# Antibody Fv variants against a bacterial BFD-like [2Fe-2S]-binding domain-containing protein

Target sequence: MIDLDTEICVCNSLTLKDIAECIKENNFTTLEELLENDICPMGDKCESCRDEGYHNDGLNLPMVLAMVKRKQI

Starting Fv: VH: QVQLVQSGAEVKKPGASVKVSCKASGYNTSYLLINWVRQATGQGLEWMGWIQLRHGRIGYAQKFQGRVTMTRNTSISTAYMELSSLRSEDTAVYYCARLPTWGLDYSRAYWGQGTTVTVSS VL: QSVLTQPPSVSAAPGQKVTISCSGSSSILEKNPVSWYQQLPGTAPKLLIYDDNKRASGIPDRFSGSKSGTSATLGITGLQTGDEADYYCGTLDISGIPRWVFGGGTKLTVL

Predicted starting complex, target first:
Amino acid sequence: MIDLDTEICVCNSLTLKDIAECIKENNFTTLEELLENDICPMGDKCESCRDEGYHNDGLNLPMVLAMVKRKQI
Amino acid sequence: QVQLVQSGAEVKKPGASVKVSCKASGYNTSYLLINWVRQATGQGLEWMGWIQLRHGRIGYAQKFQGRVTMTRNTSISTAYMELSSLRSEDTAVYYCARLPTWGLDYSRAYWGQGTTVTVSS
Amino acid sequence: QSVLTQPPSVSAAPGQKVTISCSGSSSILEKNPVSWYQQLPGTAPKLLIYDDNKRASGIPDRFSGSKSGTSATLGITGLQTGDEADYYCGTLDISGIPRWVFGGGTKLTVL
């Protein structure tokens, strides 16, 4: 079971729930839209949330976007 | 874009507490992470902690752990910093700020105007 | 002592160039983005440089930033009397809970 309180963007302290809600509320469909938005801002070079997920058990921004797209969260 | 407007100056006695407010206004304020930074006269910038306005999670500097409490009111996009057991060395200007992280963050660095807190007997 | 070390002061004549250094450990500076702030007397700090070398909106190109190893540098060319201010480097350390670290500040005098 995925913990919705898992912190995805460490730099801005945004959890899986926070990011998923932002994606849904704004109808983001691509990683570029998510990275470039000024509503729930995230760094585009932050290894912990964009690519590696090393602070959050391997979850990264592409995975969160896919989970929302598939209605898994 | 975003403006951070802080509450007015405070004069306190040693042992008292002070609570400074920081209202975020403008576009896209609900996900801001607000840092608190203080500066004594003639001194450098000292980071105190941050609060995420969306969910209220905090991260305190070790030096202030136990004396600082950061809270927020999401309906008015306002962050609060309360510092207890005040001493004369807490006399400083207290800033709230949204600080840059990586790459795309260049337009999102904002500083409040500062709140002077004077602690004197 | 600050974790990030800056010279306490620098000075130069109008029209000249100065650099302001910011030194730290590799775990702080190498892995984390550096930003630079200008603080004019009696005012809040203002962002000059972010992400090591990118100028904030509205900052003229005579301000520049660079980073190599354990040292970051703010460069200012064509010095003007209005550049007289305190300058701070800062970075976000994410090795534990995220925390901001600032240098001790450098007073620039234009004479």

The site combines helical target residues, including Val10 to Asn12, Asp18, Cys22, Glu32 and Glu36, with loop stretches such as Ser13 to Thr15 and Asn37 to Lys45. Antibody residues are labelled heavy or light and numbered sequentially along each chain.

Every structure and every effect on binding here comes from computation, not experiment. Each trial makes one mutation in the incumbent, the best design so far.

## Heavy CDR3 and CDR1

Trial 1. The heavy Asp105Arg variant should, by prediction, bind far more tightly than the starting design, which has no reliable pose. Heavy Arg105 forms salt bridges with target Glu32 and Glu36 and rests against Leu35 and Glu36. An aspartate would probably be repelled by this acidic helix, whereas arginine complements it. The variant becomes the incumbent.

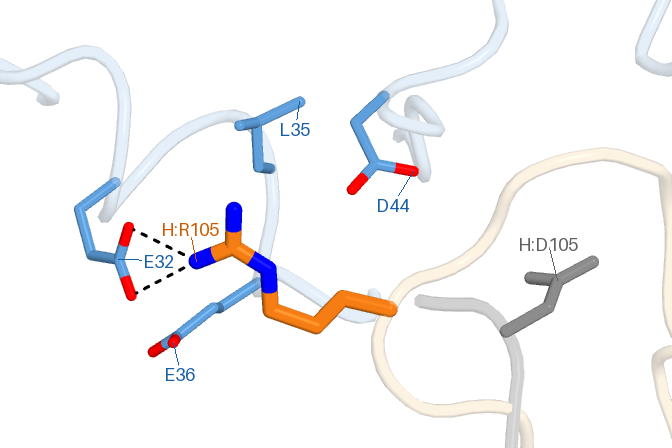
Heavy Asp105Arg near target Glu32, Leu35, Glu36 and Asp44, the old binder laid onto the new pose, with the old side chain gray, the new one orange and target residues blue. These views use one predicted model apiece and draw its polar contacts as dashes; a bond that most other predictions lack is treated as absent in the text.

Trial 2. Predicted affinity after heavy Tyr31Asp stands far below that of the incumbent. The tyrosine lies against target Asp18, Cys22, Ile39 and Cys40, hydrogen bonding to Glu25 and the Cys22 backbone. With aspartate, the antibody cannot be placed reliably. Losing the ring and bringing a negative charge near target acids may both contribute. Tyrosine stays.

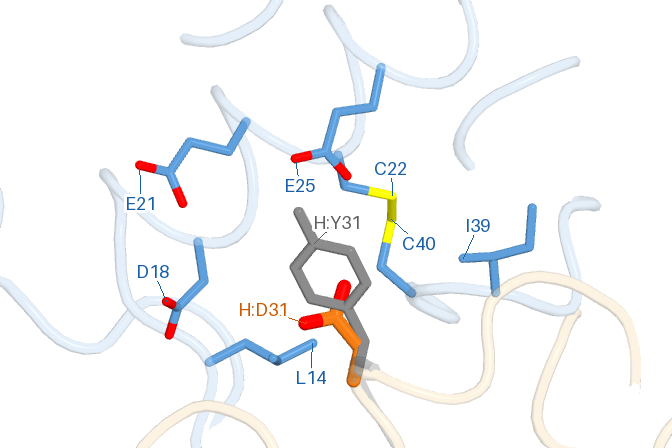
Heavy Tyr31Asp laid onto the earlier pose, among target residues including Asp18, Cys22, Glu25 and Ile39.

## Light CDR3 and heavy CDR2

Trial 3. Relative to the incumbent, light Ser95Gly is expected to bind about the same. Neither residue holds a lasting contact with the target. Elsewhere, heavy Arg98 comes to touch target Pro41, without evident benefit. Serine is retained.

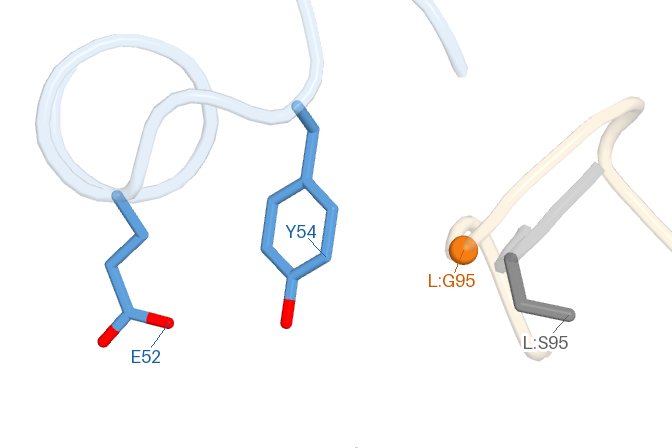
Light Ser95Gly with target Glu52 and Tyr54.

Trial 4. Note on heavy His55Asn: it improves predicted affinity. Asparagine keeps histidine's hydrogen bond to the target Ser13 backbone and adds both packing and a hydrogen bond with target Asp18. The compact amide plausibly fits better between these partners. Neighbours shift too: heavy Gln52 gains contact with target Leu14, while heavy Tyr31 trades its bond to target Glu25 for one to the Asp18 backbone. The mutation is carried forward.

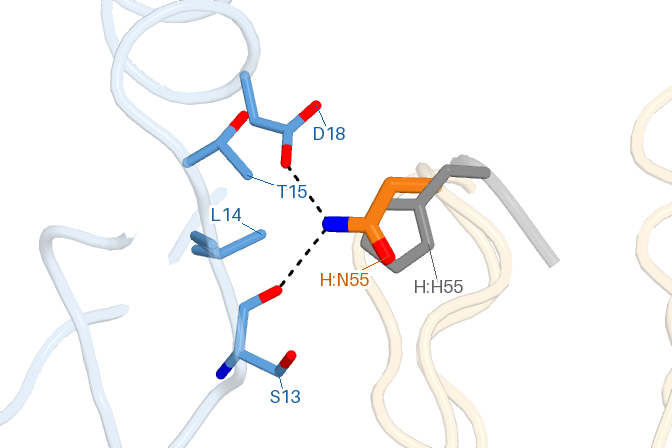
Heavy His55Asn with target Ser13, Leu14, Thr15 and Asp18.

## Around target Cys11, Cys22 and Lys45

Trial 5. Applied to the incumbent, heavy Thr101Glu is predicted to be detrimental to binding. Threonine sits against target Cys11, whereas glutamate only grazes target Asn12. A longer, charged side chain seems ill suited to this close contact, and gains further along heavy CDR3 do not compensate. Threonine stays.

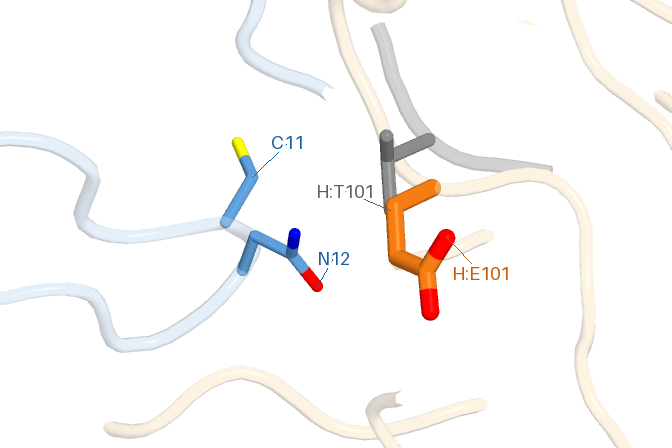
Heavy Thr101Glu with target Cys11 and Asn12.

Trial 6. The heavy Tyr31Arg variant is expected to bind far less tightly than the incumbent. Tyrosine now covers target Leu14, Asp18, Cys22, Ile39 and Cys40 and bonds to the Asp18 and Cys22 backbones. The arginine variant has no dependable pose and is dropped. Since both charges fail here, the likely requirement is an aromatic ring against a largely nonpolar patch.

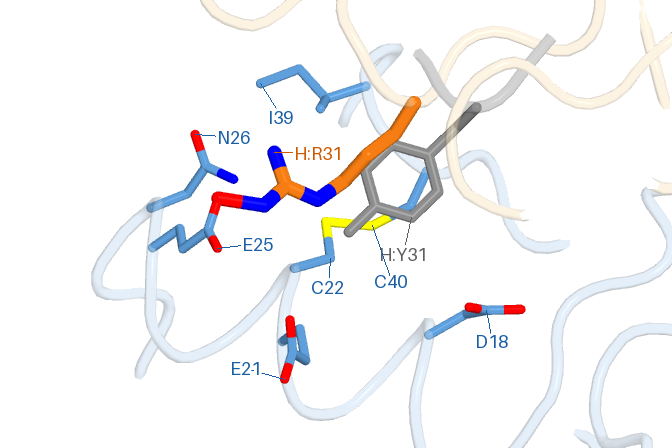
Heavy Tyr31Arg among target residues including Asp18, Glu21, Cys22, Glu25 and Ile39.

Trial 7. Computed affinity after heavy Gly103Phe stands about level with that of the incumbent. Glycine only brushes target Asp44. Phenylalanine makes a backbone-to-backbone hydrogen bond with that residue and leans on target Lys45. The contacts do not explain why these additions bring no gain. Glycine is retained.

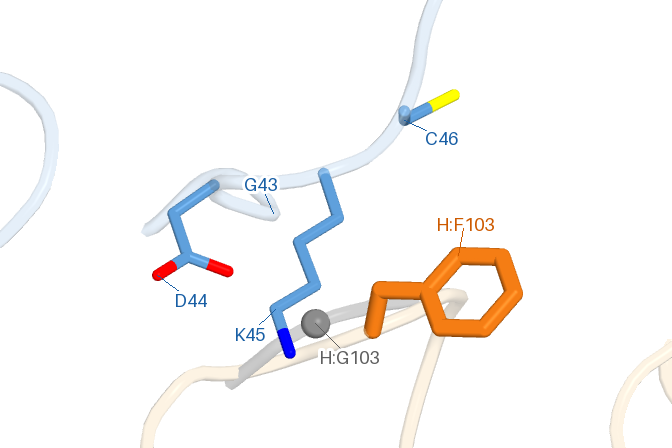
Heavy Gly103Phe with target Gly43, Asp44, Lys45 and Cys46.

## The target's N-terminal segment

Trial 8. Relative to the incumbent, heavy Arg57Gln is predicted to bind worse. Arginine forms a salt bridge with target Glu7, bonds to the Asp5 backbone and lies along Thr15. Glutamine manages only a glancing contact with target Ser13, apparently lacking the reach and charge for those partners. Arginine stays.

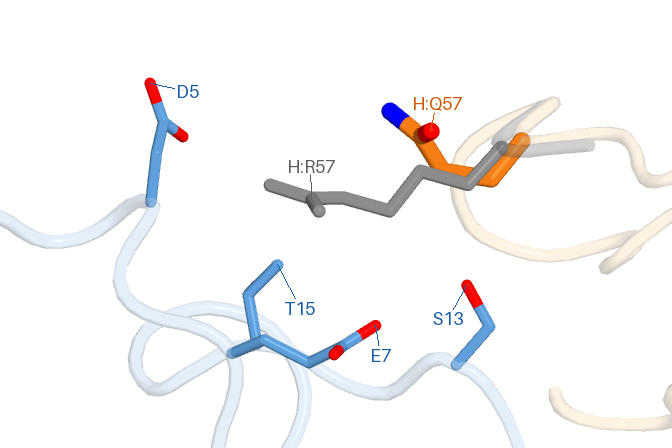
Heavy Arg57Gln with target Asp5, Glu7, Ser13 and Thr15.

## Heavy CDR3 along target Glu32 to Asp44

Trial 9. Note on heavy Tyr106Arg: it improves modelled affinity. Tyrosine has no persistent target contact, while arginine forms salt bridges with target Glu36 and Asp38 and bonds to the Glu36 backbone. This charge pairing probably drives the gain, perhaps helped by new hydrogen bonds from heavy Thr101 to target Asn12 and from heavy Gly103 to target Asp44. The mutation joins the incumbent.

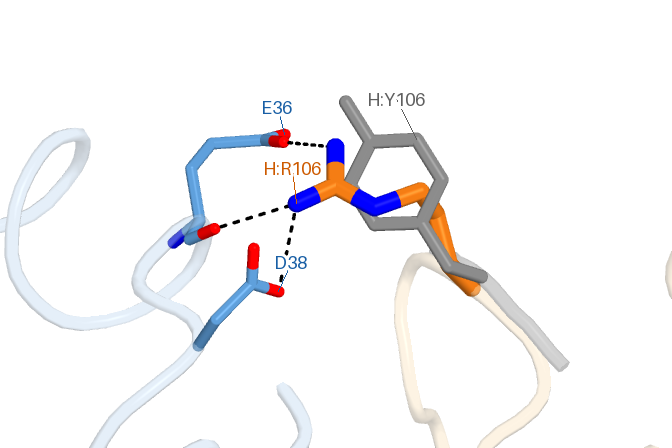
Heavy Tyr106Arg with target Glu36 and Asp38.

Trial 10. Applied to this incumbent, heavy Leu104Lys is predicted to harm binding. Leucine rests on target Met42, but lysine lies against target Leu35 instead, and heavy Thr101 loses its hold on target Cys11 and Asn12. The hydrophobic pairing may help keep the loop seated. Leucine stays.

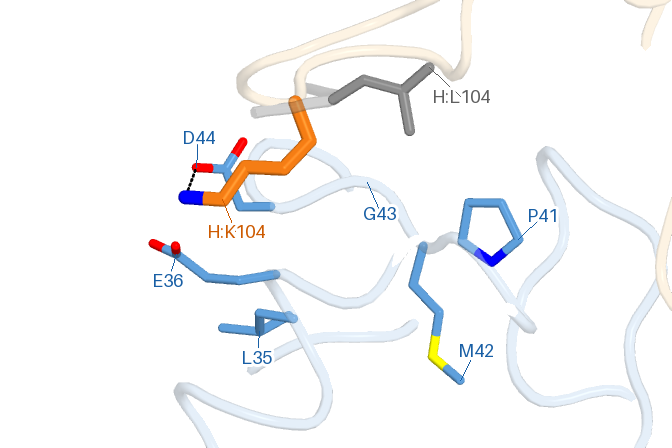
Heavy Leu104Lys among target residues including Leu35, Glu36, Met42 and Asp44.

Trial 11. The heavy Arg105Trp variant should, as modelled, bind less tightly than the incumbent. Arginine at this stage pairs with target Glu32, Glu36 and Asp44. Tryptophan instead contacts target Asp38, Cys40 and Pro41 and bonds to the Asn37 backbone. The new packing seems a poor exchange for the salt bridges, and the mutation is dropped.

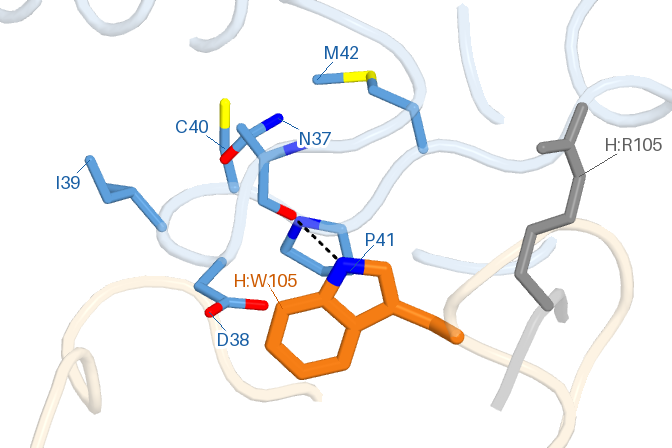
Heavy Arg105Trp with target Asn37 to Met42, the old binder laid onto the new pose.

Trial 12. Predicted affinity after heavy Arg108Lys stands below that of the incumbent. Lysine preserves the salt bridge to target Asp38 but loses arginine's bond to the Asn37 backbone and its contact with Pro41. Charge alone appears insufficient, as the flat guanidinium group also offers extra hydrogen bond donors and a packing surface. Arginine is retained.

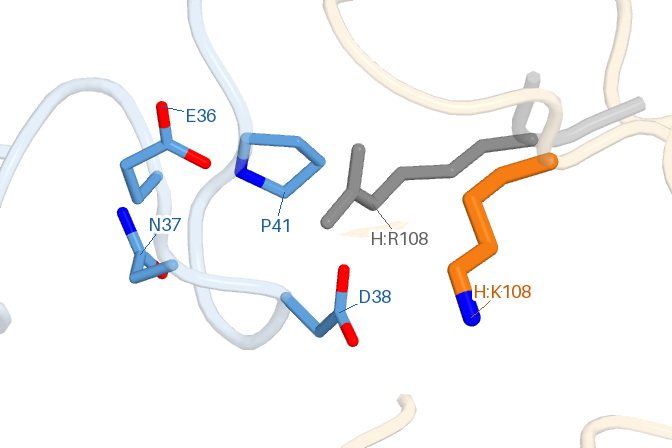
Heavy Arg108Lys with target Glu36, Asn37, Asp38 and Pro41.

## Light CDR1 and heavy CDR2

Trial 13. Relative to the incumbent, light Asn32Gly is expected to bind worse. Neither residue touches the target consistently, yet heavy Thr101 loses target Asn12 and heavy Gly103 loses its backbone bond to target Asp44. The effect may be indirect, with the asparagine supporting the shape of heavy CDR3. Asparagine stays.

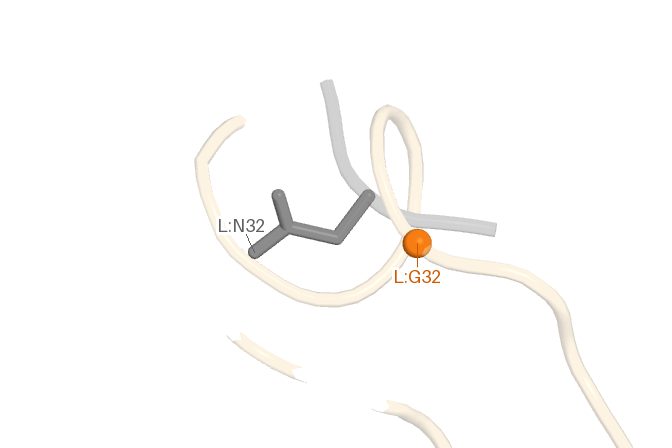
Light Asn32Gly, with no target residue close enough to draw.

Trial 14. Note on heavy Arg57Tyr: it greatly weakens predicted affinity. Arginine's contacts with target Asp5, Glu7 and Thr15 disappear, and the antibody adopts a different pose, with tyrosine against target Thr6 and Leu59. As with glutamine, losing the salt bridge probably matters, and the bulky ring may also disturb the original fit. The incumbent is unchanged.

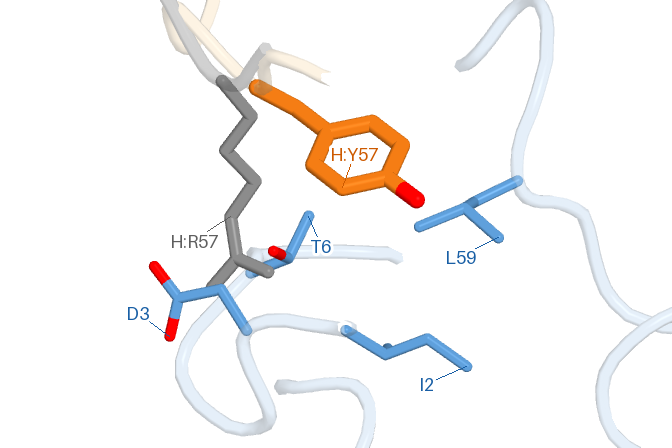
Heavy Arg57Tyr with target Ile2, Asp3, Thr6 and Leu59, the old binder laid onto the new pose.

Trial 15. Applied to the incumbent, heavy Gln52Tyr is predicted to be strongly detrimental to binding. Glutamine bonds to the target Asn12 backbone and nestles against Ser13 and Leu14. The tyrosine variant yields no trustworthy pose, possibly because the ring is too large for this space. Glutamine stays.

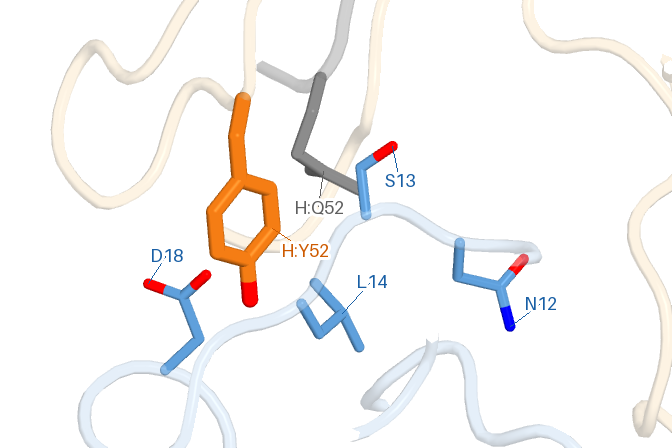
Heavy Gln52Tyr with target Asn12, Ser13, Leu14 and Asp18.

## The whole interface

The best design is the trial 9 variant, carrying heavy Asp105Arg, His55Asn and Tyr106Arg. Its interface is modelled with confidence, and it is predicted to bind far better than the start.

Final Fv: VH: QVQLVQSGAEVKKPGASVKVSCKASGYNTSYLLINWVRQATGQGLEWMGWIQLRNGRIGYAQKFQGRVTMTRNTSISTAYMELSSLRSEDTAVYYCARLPTWGLRRSRAYWGQGTTVTVSS VL: QSVLTQPPSVSAAPGQKVTISCSGSSSILEKNPVSWYQQLPGTAPKLLIYDDNKRASGIPDRFSGSKSGTSATLGITGLQTGDEADYYCGTLDISGIPRWVFGGGTKLTVL

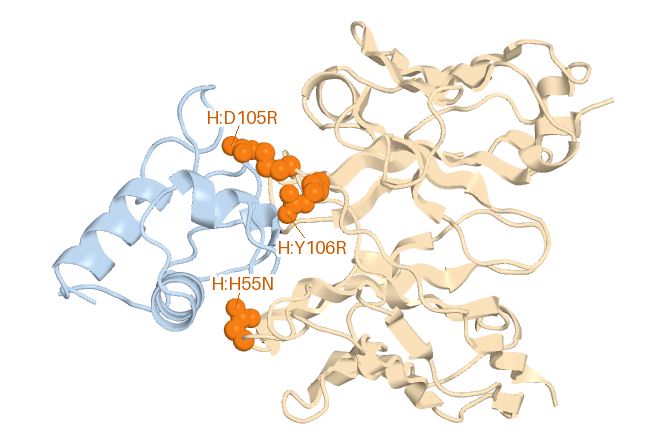
The final complex, with the target pale blue, the binder pale orange and side chains that differ from the start as orange spheres.

The predictions favor arginine at heavy 105, 106 and 108, facing target Glu32, Glu36, Asp38 and Asp44, and at heavy 57, facing target Glu7. They also favor tyrosine at heavy 31, amide side chains at heavy 52 and 55 for bonding to the target backbone, a small uncharged threonine at heavy 101, and hydrophobic leucine at heavy 104. Light Asn32 seems worth keeping as indirect support.

Other modelled contacts remain untested by mutation: heavy Arg54 pairs with target Glu21 and Glu25, while heavy Trp102 and light Leu92, Ile94 and Pro98 cover the patch at target Val10 and Cys11. Heavy 103 and light 95 each tolerate the one substitution tried.

The predictions disfavor acidic side chains at heavy 31, 101 and 105, aromatic replacements at heavy 52, 57 and 105, and even lysine for arginine at heavy 108. Although the site is acidic, they also disfavor positive charge at heavy 31 and 104, where it displaces nonpolar packing.